An antibody Fv against a cyanobacterial DUF1508 protein

The binder covers a helix near the target's C-terminus and a neighbouring strand, a surface that mixes aromatic rings, charged side chains and exposed backbone. The target is a DUF1508 domain-containing protein from Cyanophyceae. All structures and binding effects described here are computed, and none comes from an experiment.

Target sequence: MPDKIHLILHLGEKLDHLLIVMHRENQGWLFRLVDSEGKILQEQTGFKQAIAAEEQGKQWLSEYLYSL

Starting Fv: VH: EVQLQQSGAELVKPGASVKLSCTASGFTSEIRFMHWVKQRPEKGLEWIGRINLRNGKTKYDPKFQDKATITADTSSNTAYLQLSSLTSEDTAVYYCAGAVDFKLKYWGQGTTLTVSS VL: DIQMTQSPASLSASVGETVTITCRASGNIYSNLAWYQQKQGKSPQLLVYNAHYLEDGVPSRFSGSGSGTQYSLKINSLQPEDFGSYYCQHNGPSTVTFGGGTKLEIK

Co-folded model of the target and the binder:
Amino acid sequence: MPDKIHLILHLGEKLDHLLIVMHRENQGWLFRLVDSEGKILQEQTGFKQAIAAEEQGKQWLSEYLYSL
Amino acid sequence: EVQLQQSGAELVKPGASVKLSCTASGFTSEIRFMHWVKQRPEKGLEWIGRINLRNGKTKYDPKFQDKATITADTSSNTAYLQLSSLTSEDTAVYYCAGAVDFKLKYWGQGTTLTVSS
Amino acid sequence: DIQMTQSPASLSASVGETVTITCRASGNIYSNLAWYQQKQGKSPQLLVYNAHYLEDGVPSRFSGSGSGTQYSLKINSLQPEDFGSYYCQHNGPSTVTFGGGTKLEIK
């Protein structure tokens, strides 16, 4: 089975951005930032724990929101 | 697609300041950050810093925090790099690079700065 | 801050050969790494992002790999237009760091 979604957070002023934290068999834990149109803005892989991916993803989303 | 056009070559004396420019054209809403990168002759690329084109916030490599000031004028789609207290170590080509998301996708042609007595 | 160590600093190779350039990070960068090509007298050009993905228009003879602290750019069957300098780059949330570069020269 390919991907396991662990967490989806709706973030941003209009709650229209997604932080997805998931596990992939050959990439470990990862986060994926997705915009309101479904475009992947950033992805980082190889985290040993879901919480580490989540924390890093929140930091990147914060940086992206200030660019809006 | 975006095009980045940089200002022309500069020859300046030590101790002076200089302000380099980078003007974006085309689909400019695609870029969110403008980065500045230094390349000394036959040396590698050094990141100077970036400016968020939406809110004007900047971030710098600590090496450049007291040397460089990055600003932008959104009405003209232009970012600026001001370098102060110039020395021979500032002689380099300076590139602007436009980030799409977090990738440095668009690069200007470079501006050669020569600091000479 | 994350430091990027790129090796080798220079490399000589012939057309048709396969070469590999490596980049080591001082800490885990979670595949948040890009590769750039800079031909003599030209601006850098993005080749690879997020360690593994080719930028549009980049020939498939280029490939990126790695994870954690160790990353590689592989160029299969070198062409004359591939000679130049190559840089890895980590894009941190606060700062950006380039590797020291690899000059790829024709033998």
């Amino acid at each position: 089975m390919p991907d396991k979604i662990h967490l989806i957070l709706h973030l941003g002023e209009k709650l229209d951005h997604l932080l997805i934290v998931m596990h992939r068999e050959n990439q470990g834990w990862l986060f994926r930032l997705v915009d309101s149109e479904g475009k992947i803005l950033q992805e980082q892989t190889g985290f040993k724990q879901a919480i580490a991916a989540e924390e890093q993803g929140k930091q990147w989303l914060s940086e992206y929101l200030y660019s809006l | 697609e975006v095009q980045l056009q940089q200002s022309g070559a500069e020859l300046v004396k030590p101790g002076a300041s200089v302000k380099l420019s980078c003007t974006a054209s085309g689909f400019t809403s695609e870029i969110r950050f403008m980065h500045w990168v230094k390349q000394r002759p036959e040396k590698g690329l050094e990141w100077i810093g970036r400016i968020n084109l939406r809110n004007g916030k900047t971030k710098y490599d600590p090496k450049f925090q007291d040397k460089a000031t990055i600003t932008a004028d959104t009405s003209s789609n232009t970012a600026y790099l001001q370098l102060s207290s110039l020395t021979s170590e500032d002689t380099a080509v300076y590139y602007c690079a436009g980030a799409v998301d977090f990738k440095l996708k668009y690069w200007g042609q470079g501006t050669t700065l020569t600091v000479s007595s | 801050d994350i430091q990027m160590t790129q090796s080798p600093a220079s490399l000589s190779a012939s057309v048709g050969e396969t070469v590999t350039i490596t980049c080591r990070a001082s800490g885990n960068i979670y595949s948040n790494l890009a590769w750039y090509q800079q031909k003599q007298g030209k601006s850098p050009q993005l080749l690879v992002y997020n360690a593994h993905y080719l930028e549009d228009g980049v020939p498939s003879r280029f490939s990126g790999s790695g994870s954690g602290t160790q990353y590689s750019l592989k160029i299969n069957s070198l062409q004359p237009e591939d000679f130049g300098s190559y840089y890895c780059q980590h894009n941190g949330p606060s700062t950006v760091t380039f590797g020291g570069g690899t000059k790829l020269e024709i033998k």

Numbering runs sequentially along each chain. Binder residues carry VH or VL, and all others belong to the target. Each trial makes substitutions in the reference, the best design so far, and is compared with it.

1. What does VH F102G with VL N91I do? VH Phe102, in CDR-H3, packs against Gln42, Trp60 and Tyr64, and VL Asn91, in CDR-L3, also meets Trp60. The variant ranks worse, and the model cannot place it reliably. Glycine probably leaves a gap among the target's rings, though either substitution could be responsible.

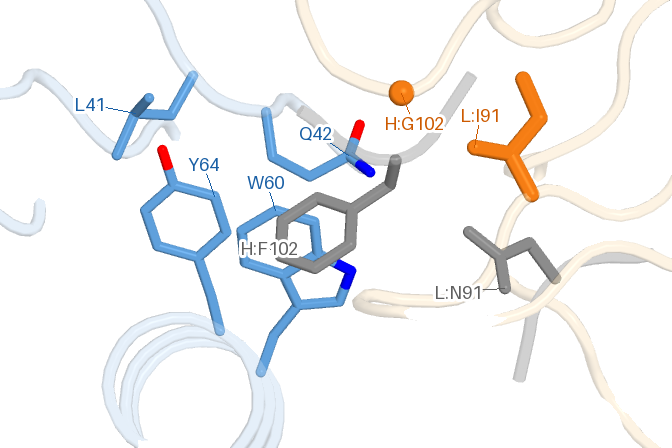
VH F102G and VL N91I near Gln42, Trp60 and Tyr64, with old side chains gray, new ones orange and target residues blue. Each close-up shows one of several predicted models, with close polar atoms joined by dashes; the description keeps to bonds found in a majority of the models.

2. How does VL P93Y fare? VL Pro93, in CDR-L3, rests on Gln59 and Trp60 of the helix. The ranking is about the same, so the reference stays. The tyrosine keeps Gln59 but loses Trp60, while VH Phe33 reaches Glu63 and VH Arg54 hydrogen-bonds to the Ser67 backbone. These gains and losses may cancel.

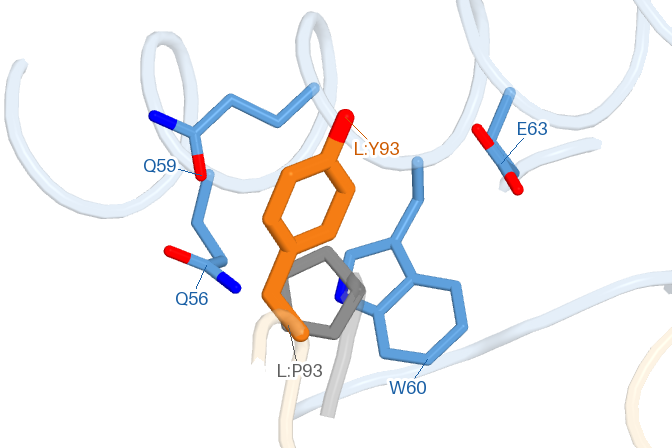
VL P93Y beside Gln59, Trp60 and Glu63.

3. What happens when VL Y30F removes a hydroxyl? VL Tyr30, in CDR-L1, lies along the strand from Gln44 to Phe47, and its backbone hydrogen-bonds to that of Thr45. The substitution is predicted to be harmless but is not adopted. Phenylalanine preserves all these contacts, suggesting that the hydroxyl contributes little.

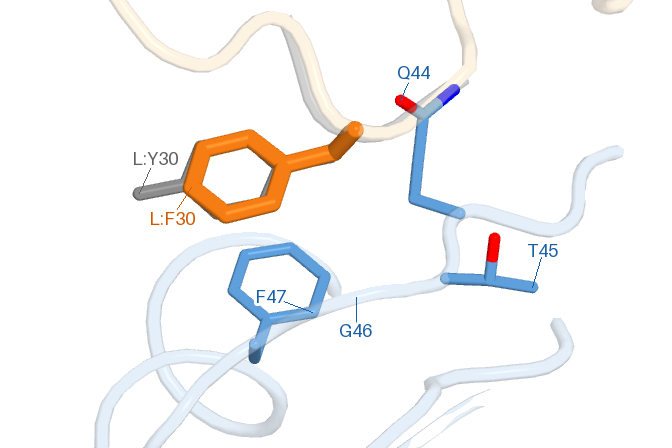
VL Y30F along Gln44, Thr45, Gly46 and Phe47.

4. What follows from VH N52I with VL Y30S/P93D? VH Asn52, in CDR-H2, hydrogen-bonds to the Tyr66 backbone and packs on Ser67, while VL Tyr30 covers the strand and VL Pro93 meets Gln59 and Trp60. By the model, this variant is less likely to bind, and its position is uncertain. Lost strand packing, a lost hydrogen bond and an acid placed near Glu63 are all possible causes.

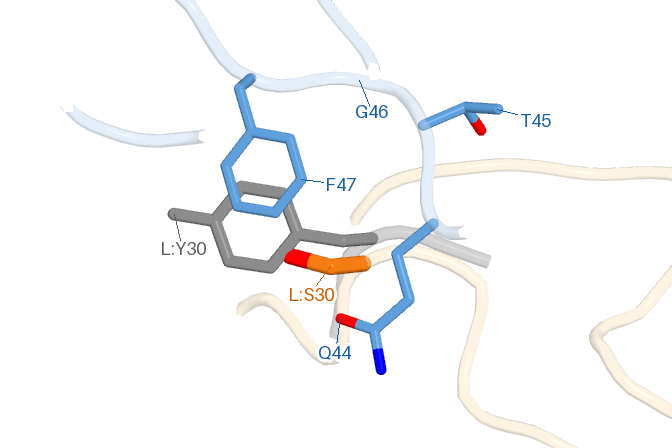
VL Y30S with Gln44, Thr45, Gly46 and Phe47.

5. What is the effect of VL Y53R? VL Tyr53, in CDR-L2, only grazes Glu43. The substitution is predicted to be harmful, and no dependable complex emerges. Arginine might have been expected to pair with the glutamate, and the tyrosine's faint contact does not explain the result.

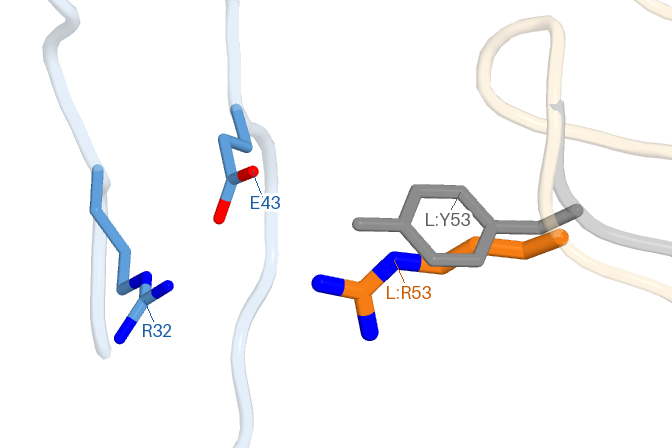
VL Y53R near the target's Arg32 and Glu43.

6. How does VL N28Y/Y53L compare? Both positions are peripheral, with VL Asn28 of CDR-L1 brushing Gly46 and VL Tyr53 brushing Glu43. The pair ranks worse and has no well-defined binding mode. The contacts again offer little explanation, although this trial and the previous one both remove VL Tyr53.

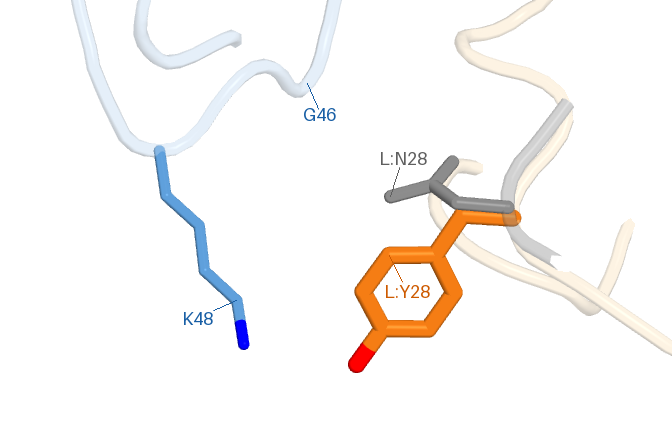
VL N28Y near Gly46 and Lys48.

7. What does VH F102A do alone? It trims the ring that sits against Gln42, Trp60 and Tyr64 to a methyl group. The model finds binding less likely and cannot settle on a placement. Alanine is presumably too small to span the space between strand and helix, which also fits the glycine result in trial 1.

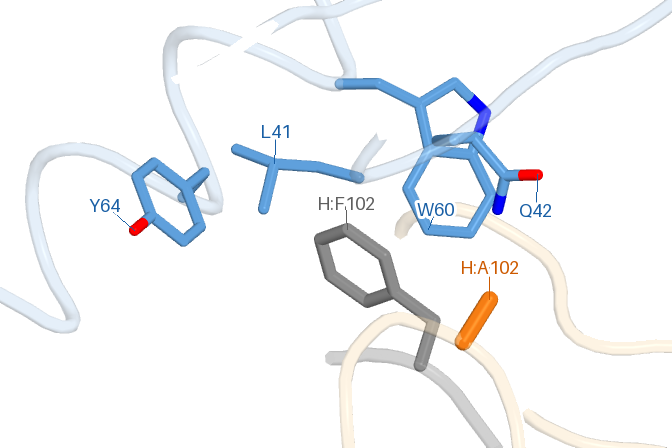
VH F102A, laid onto the earlier design's pose, with Leu41, Gln42, Trp60 and Tyr64.

8. What comes of VL Y30L? The ring of VL Tyr30 covers Gln44 through Phe47. Leucine ranks worse, leaving the complex poorly defined. Since phenylalanine is tolerated, hydrophobicity alone seems insufficient, and a shorter, branched side chain may not lie as well along the strand.

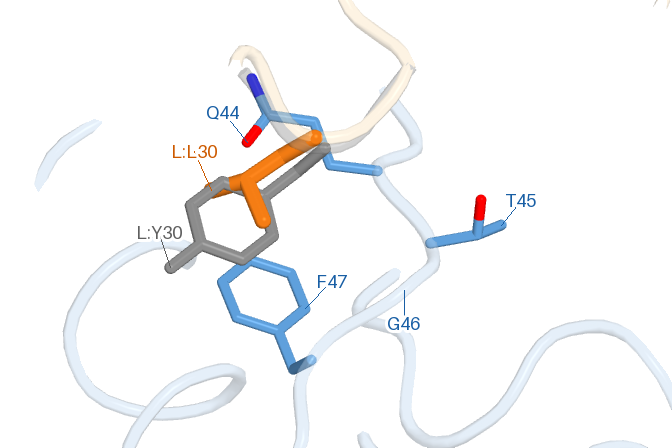
VL Y30L beside Gln44, Thr45, Gly46 and Phe47.

9. What about VH N52H/R54K with VL Y30R? VH Asn52 bonds to the Tyr66 backbone, both it and VH Arg54 pack on Ser67, and VL Tyr30 lines the strand. The ranking hardly moves, and the reference stays. VL Arg30 keeps the Thr45 backbone bond and most of the packing, and adds a bond to the Gly46 backbone, so its length and flat tip may stand in for a ring. VH His52 bonds to the backbone of Glu63 and Tyr64, but VH Lys54 only skims Tyr66. VH Asp101 also loses its salt bridge to Lys39 and approaches the like-charged Asp35, possibly offsetting the gains.

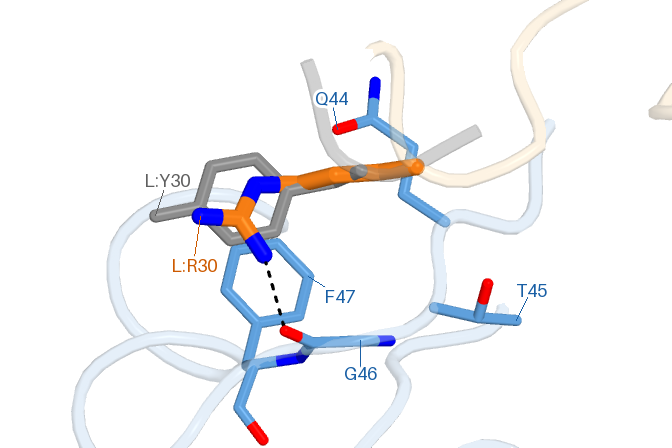
VL Y30R against Gln44, Thr45, Gly46 and Phe47.

10. How does the design respond to VH F33S? VH Phe33, in CDR-H1, packs on Ser67 at the end of the helix. The prediction is that serine is harmful, and the Fv has no reliable position. The ring probably supplies bulk, against the helix or among the binder's own loops, that serine cannot replace.

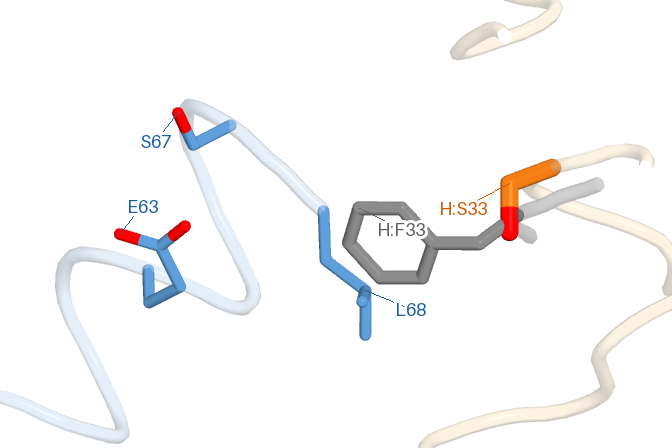
VH F33S near Glu63, Ser67 and Leu68.

11. What does VL P93L bring? VL Pro93 touches Gln59 and Trp60. The variant ranks far better and becomes the reference. Leucine keeps both contacts and extends to Glu63, which VH Phe33 now also meets, although VH Asn55 loses its bond to the Tyr66 backbone. Leucine seems to fit this part of the helix, reaching farther than proline without giving up Trp60 as tyrosine does.

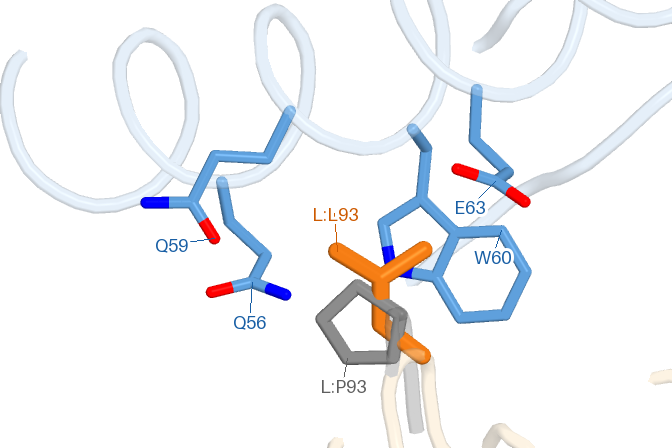
VL P93L with Gln59, Trp60 and Glu63.

12. Where does VH F33T/F102L leave the design? In the reference, VH Phe33 packs on Glu63 and Ser67, and VH Phe102 on Trp60, Glu63 and Tyr64. Binding becomes far less likely by the model, which gives no trustworthy arrangement. The effects cannot be separated, but the result agrees with the earlier cost of shrinking either ring.

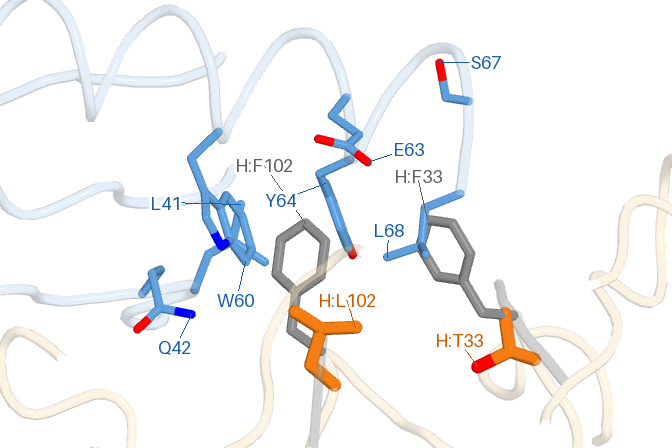
VH F33T/F102L near Trp60, Glu63, Tyr64 and Ser67.

13. What results from VH F33Y/K103R with VL G92D? VH Phe33 meets Glu63 and Ser67, VH Lys103 in CDR-H3 has no steady partner, and VL Gly92 in CDR-L3 grazes Trp60. The set is predicted to be neutral and is not kept. VH Tyr33 hydrogen-bonds to Glu63, while VL Asp92 still only grazes Trp60. The new bond may be offset by VH Arg103 lying near the positive Lys39, and by losses that include the bond from VH Asn52 to Tyr66.

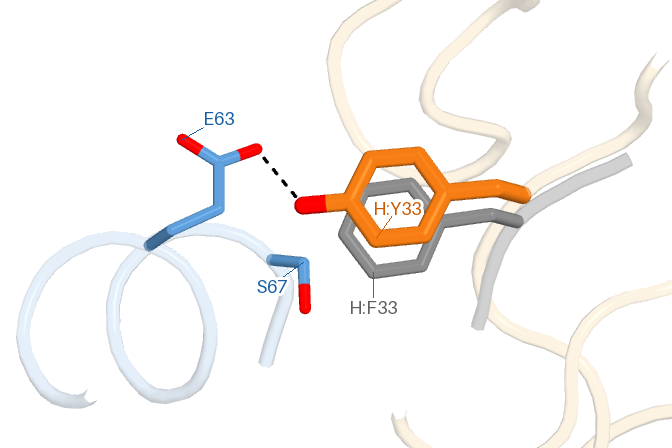
VH F33Y beside Glu63 and Ser67.

14. How does VH F33Y/N52L fare? VH Phe33 packs on Glu63 and Ser67, and VH Asn52 touches Ser67 and bonds to the Tyr66 backbone. The pair ranks better and is carried forward. VH Tyr33 again bonds to Glu63, and VH Leu52 packs on Tyr66 and Ser67. VH Arg54 trades its Ser67 packing for bonds to the backbone of Tyr66 and Leu68, and VH Arg32 reaches Leu68. Leucine may suit this site because the arginine takes over the backbone bonding, but neither substitution is tested alone.

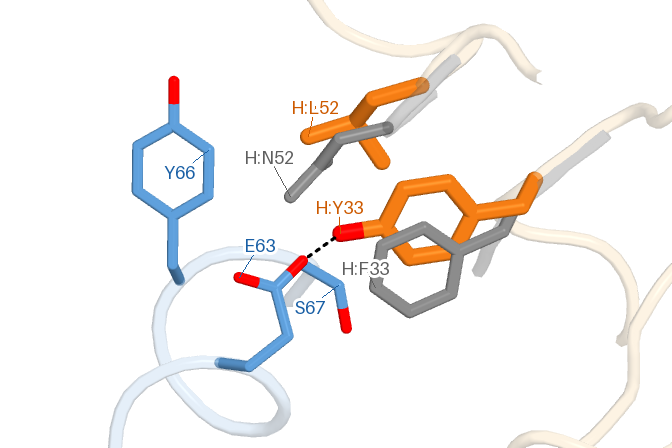
VH F33Y/N52L with Glu63, Tyr66 and Ser67.

15. What does VL N91K/L93Y change? VL Asn91 now only brushes Trp60, while VL Leu93 spans Gln59, Trp60 and Glu63. This combination ranks worse. VL Lys91 packs on Trp60, but VL Tyr93 retains only Gln59. Losing the leucine's fit is the likely cost, in line with trials 2 and 11, though the lysine may contribute.

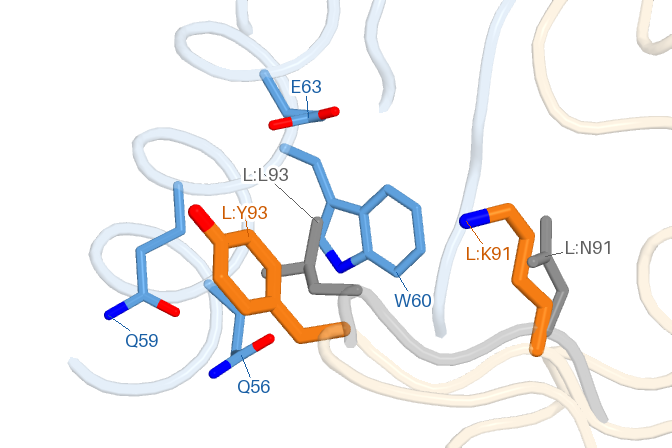
VL N91K/L93Y near Gln59, Trp60 and Glu63.

16. What is the result of VH S29F with VL N91S/G92D? VH Ser29, in CDR-H1, makes no lasting target contact, and VL Asn91 and VL Gly92 touch Trp60 lightly. The set is predicted to be helpful and enters the reference. The new residues touch the target no more than the old ones, so contacts do not explain the gain. An effect on loop shape is possible.

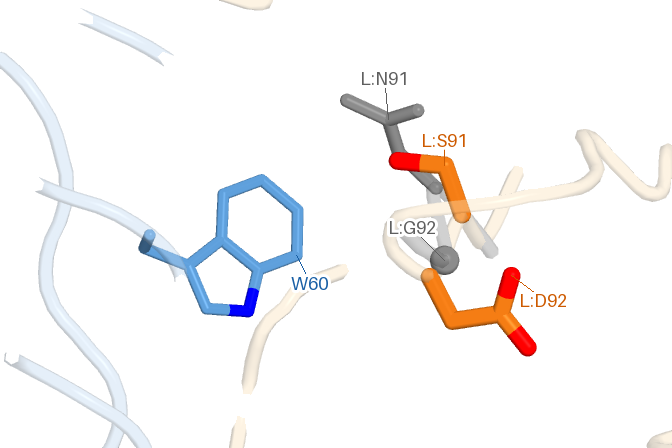
VL N91S/G92D next to Trp60.

17. What happens with VH R54F/D101I and VL Y53K? VH Arg54 bonds to the backbone of Tyr66 and Leu68, and VH Asp101, in CDR-H3, pairs with Lys39 and packs on Leu41. VL Tyr53 by now packs on Ile40 and Glu43 and hydrogen-bonds to the latter. The variant ranks far worse. VH Ile101 packs on Leu41 and Tyr64 but cannot form the salt bridge, VH Phe54 merely skims Ser67, and VL Lys53 hardly reaches Glu43. VH Arg32 also loses Ser67 and Leu68. The added hydrophobic packing apparently cannot replace these interactions, though no single substitution can be blamed.

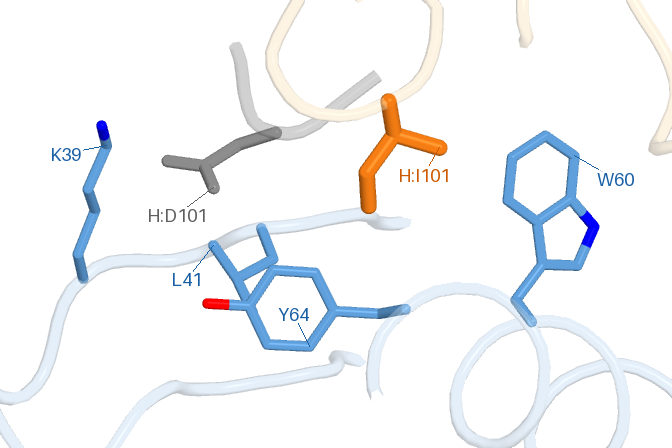
VH D101I among Lys39, Leu41, Trp60 and Tyr64.

18. What does VL N32G do? VL Asn32, in CDR-L1, packs against Gln44. The model rates binding about equally likely, and the reference stays. Glycine scarcely touches Gln44, suggesting that this side-chain contact matters little.

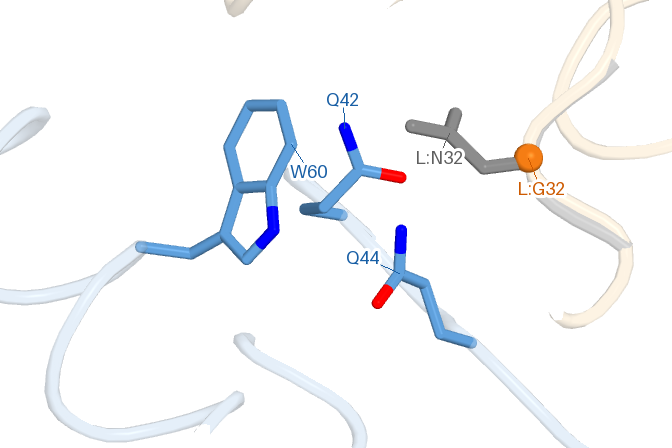
VL N32G near Gln42, Gln44 and Trp60.

The best design is the one from trial 16, carrying VH S29F/F33Y/N52L and VL N91S/G92D/P93L. It ranks far better than the start, and its interface is predicted with confidence.

Final Fv: VH: EVQLQQSGAELVKPGASVKLSCTASGFTFEIRYMHWVKQRPEKGLEWIGRILLRNGKTKYDPKFQDKATITADTSSNTAYLQLSSLTSEDTAVYYCAGAVDFKLKYWGQGTTLTVSS VL: DIQMTQSPASLSASVGETVTITCRASGNIYSNLAWYQQKQGKSPQLLVYNAHYLEDGVPSRFSGSGSGTQYSLKINSLQPEDFGSYYCQHSDLSTVTFGGGTKLEIK

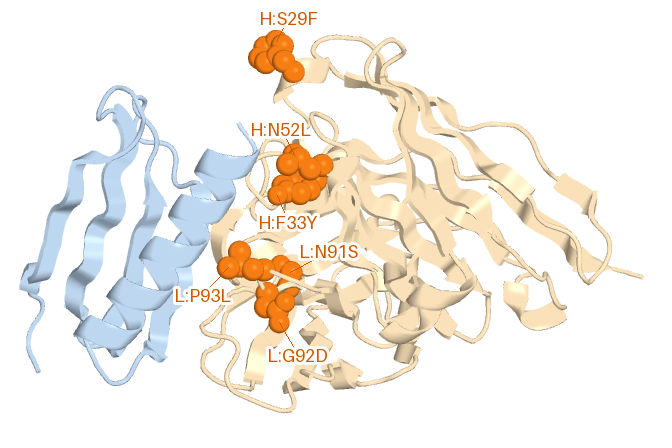
The whole final complex, with the target pale blue, the binder pale orange and side chains that differ from the start shown as orange spheres.

On this target, the predictions favor close packing along the helix. They support phenylalanine at VH 102 against Trp60 and Tyr64, leucine at VL 93 across Gln59, Trp60 and Glu63, and a ring at VH 33, where tyrosine can also bond to Glu63. Leucine at VH 52 is favored in combination with that tyrosine. Along the strand from Gln44 to Phe47, VL 30 appears to need a flat or long side chain, with its backbone bonded to Thr45.

Around this packing, the best model keeps polar partners: VH Arg50 for Glu63, VH Asp101 for Lys39, VH Arg54 for the backbone of Tyr66 and Leu68, and VL Tyr53 for Glu43. Of these, only VL Tyr53 is tested alone. VL 32 tolerates losing its side chain. The predictions argue against small residues at VH 33 and VH 102, leucine at VL 30, replacing VL Tyr53 even with a positive charge, and trading these polar partners together for other side chains that cannot keep their bonds.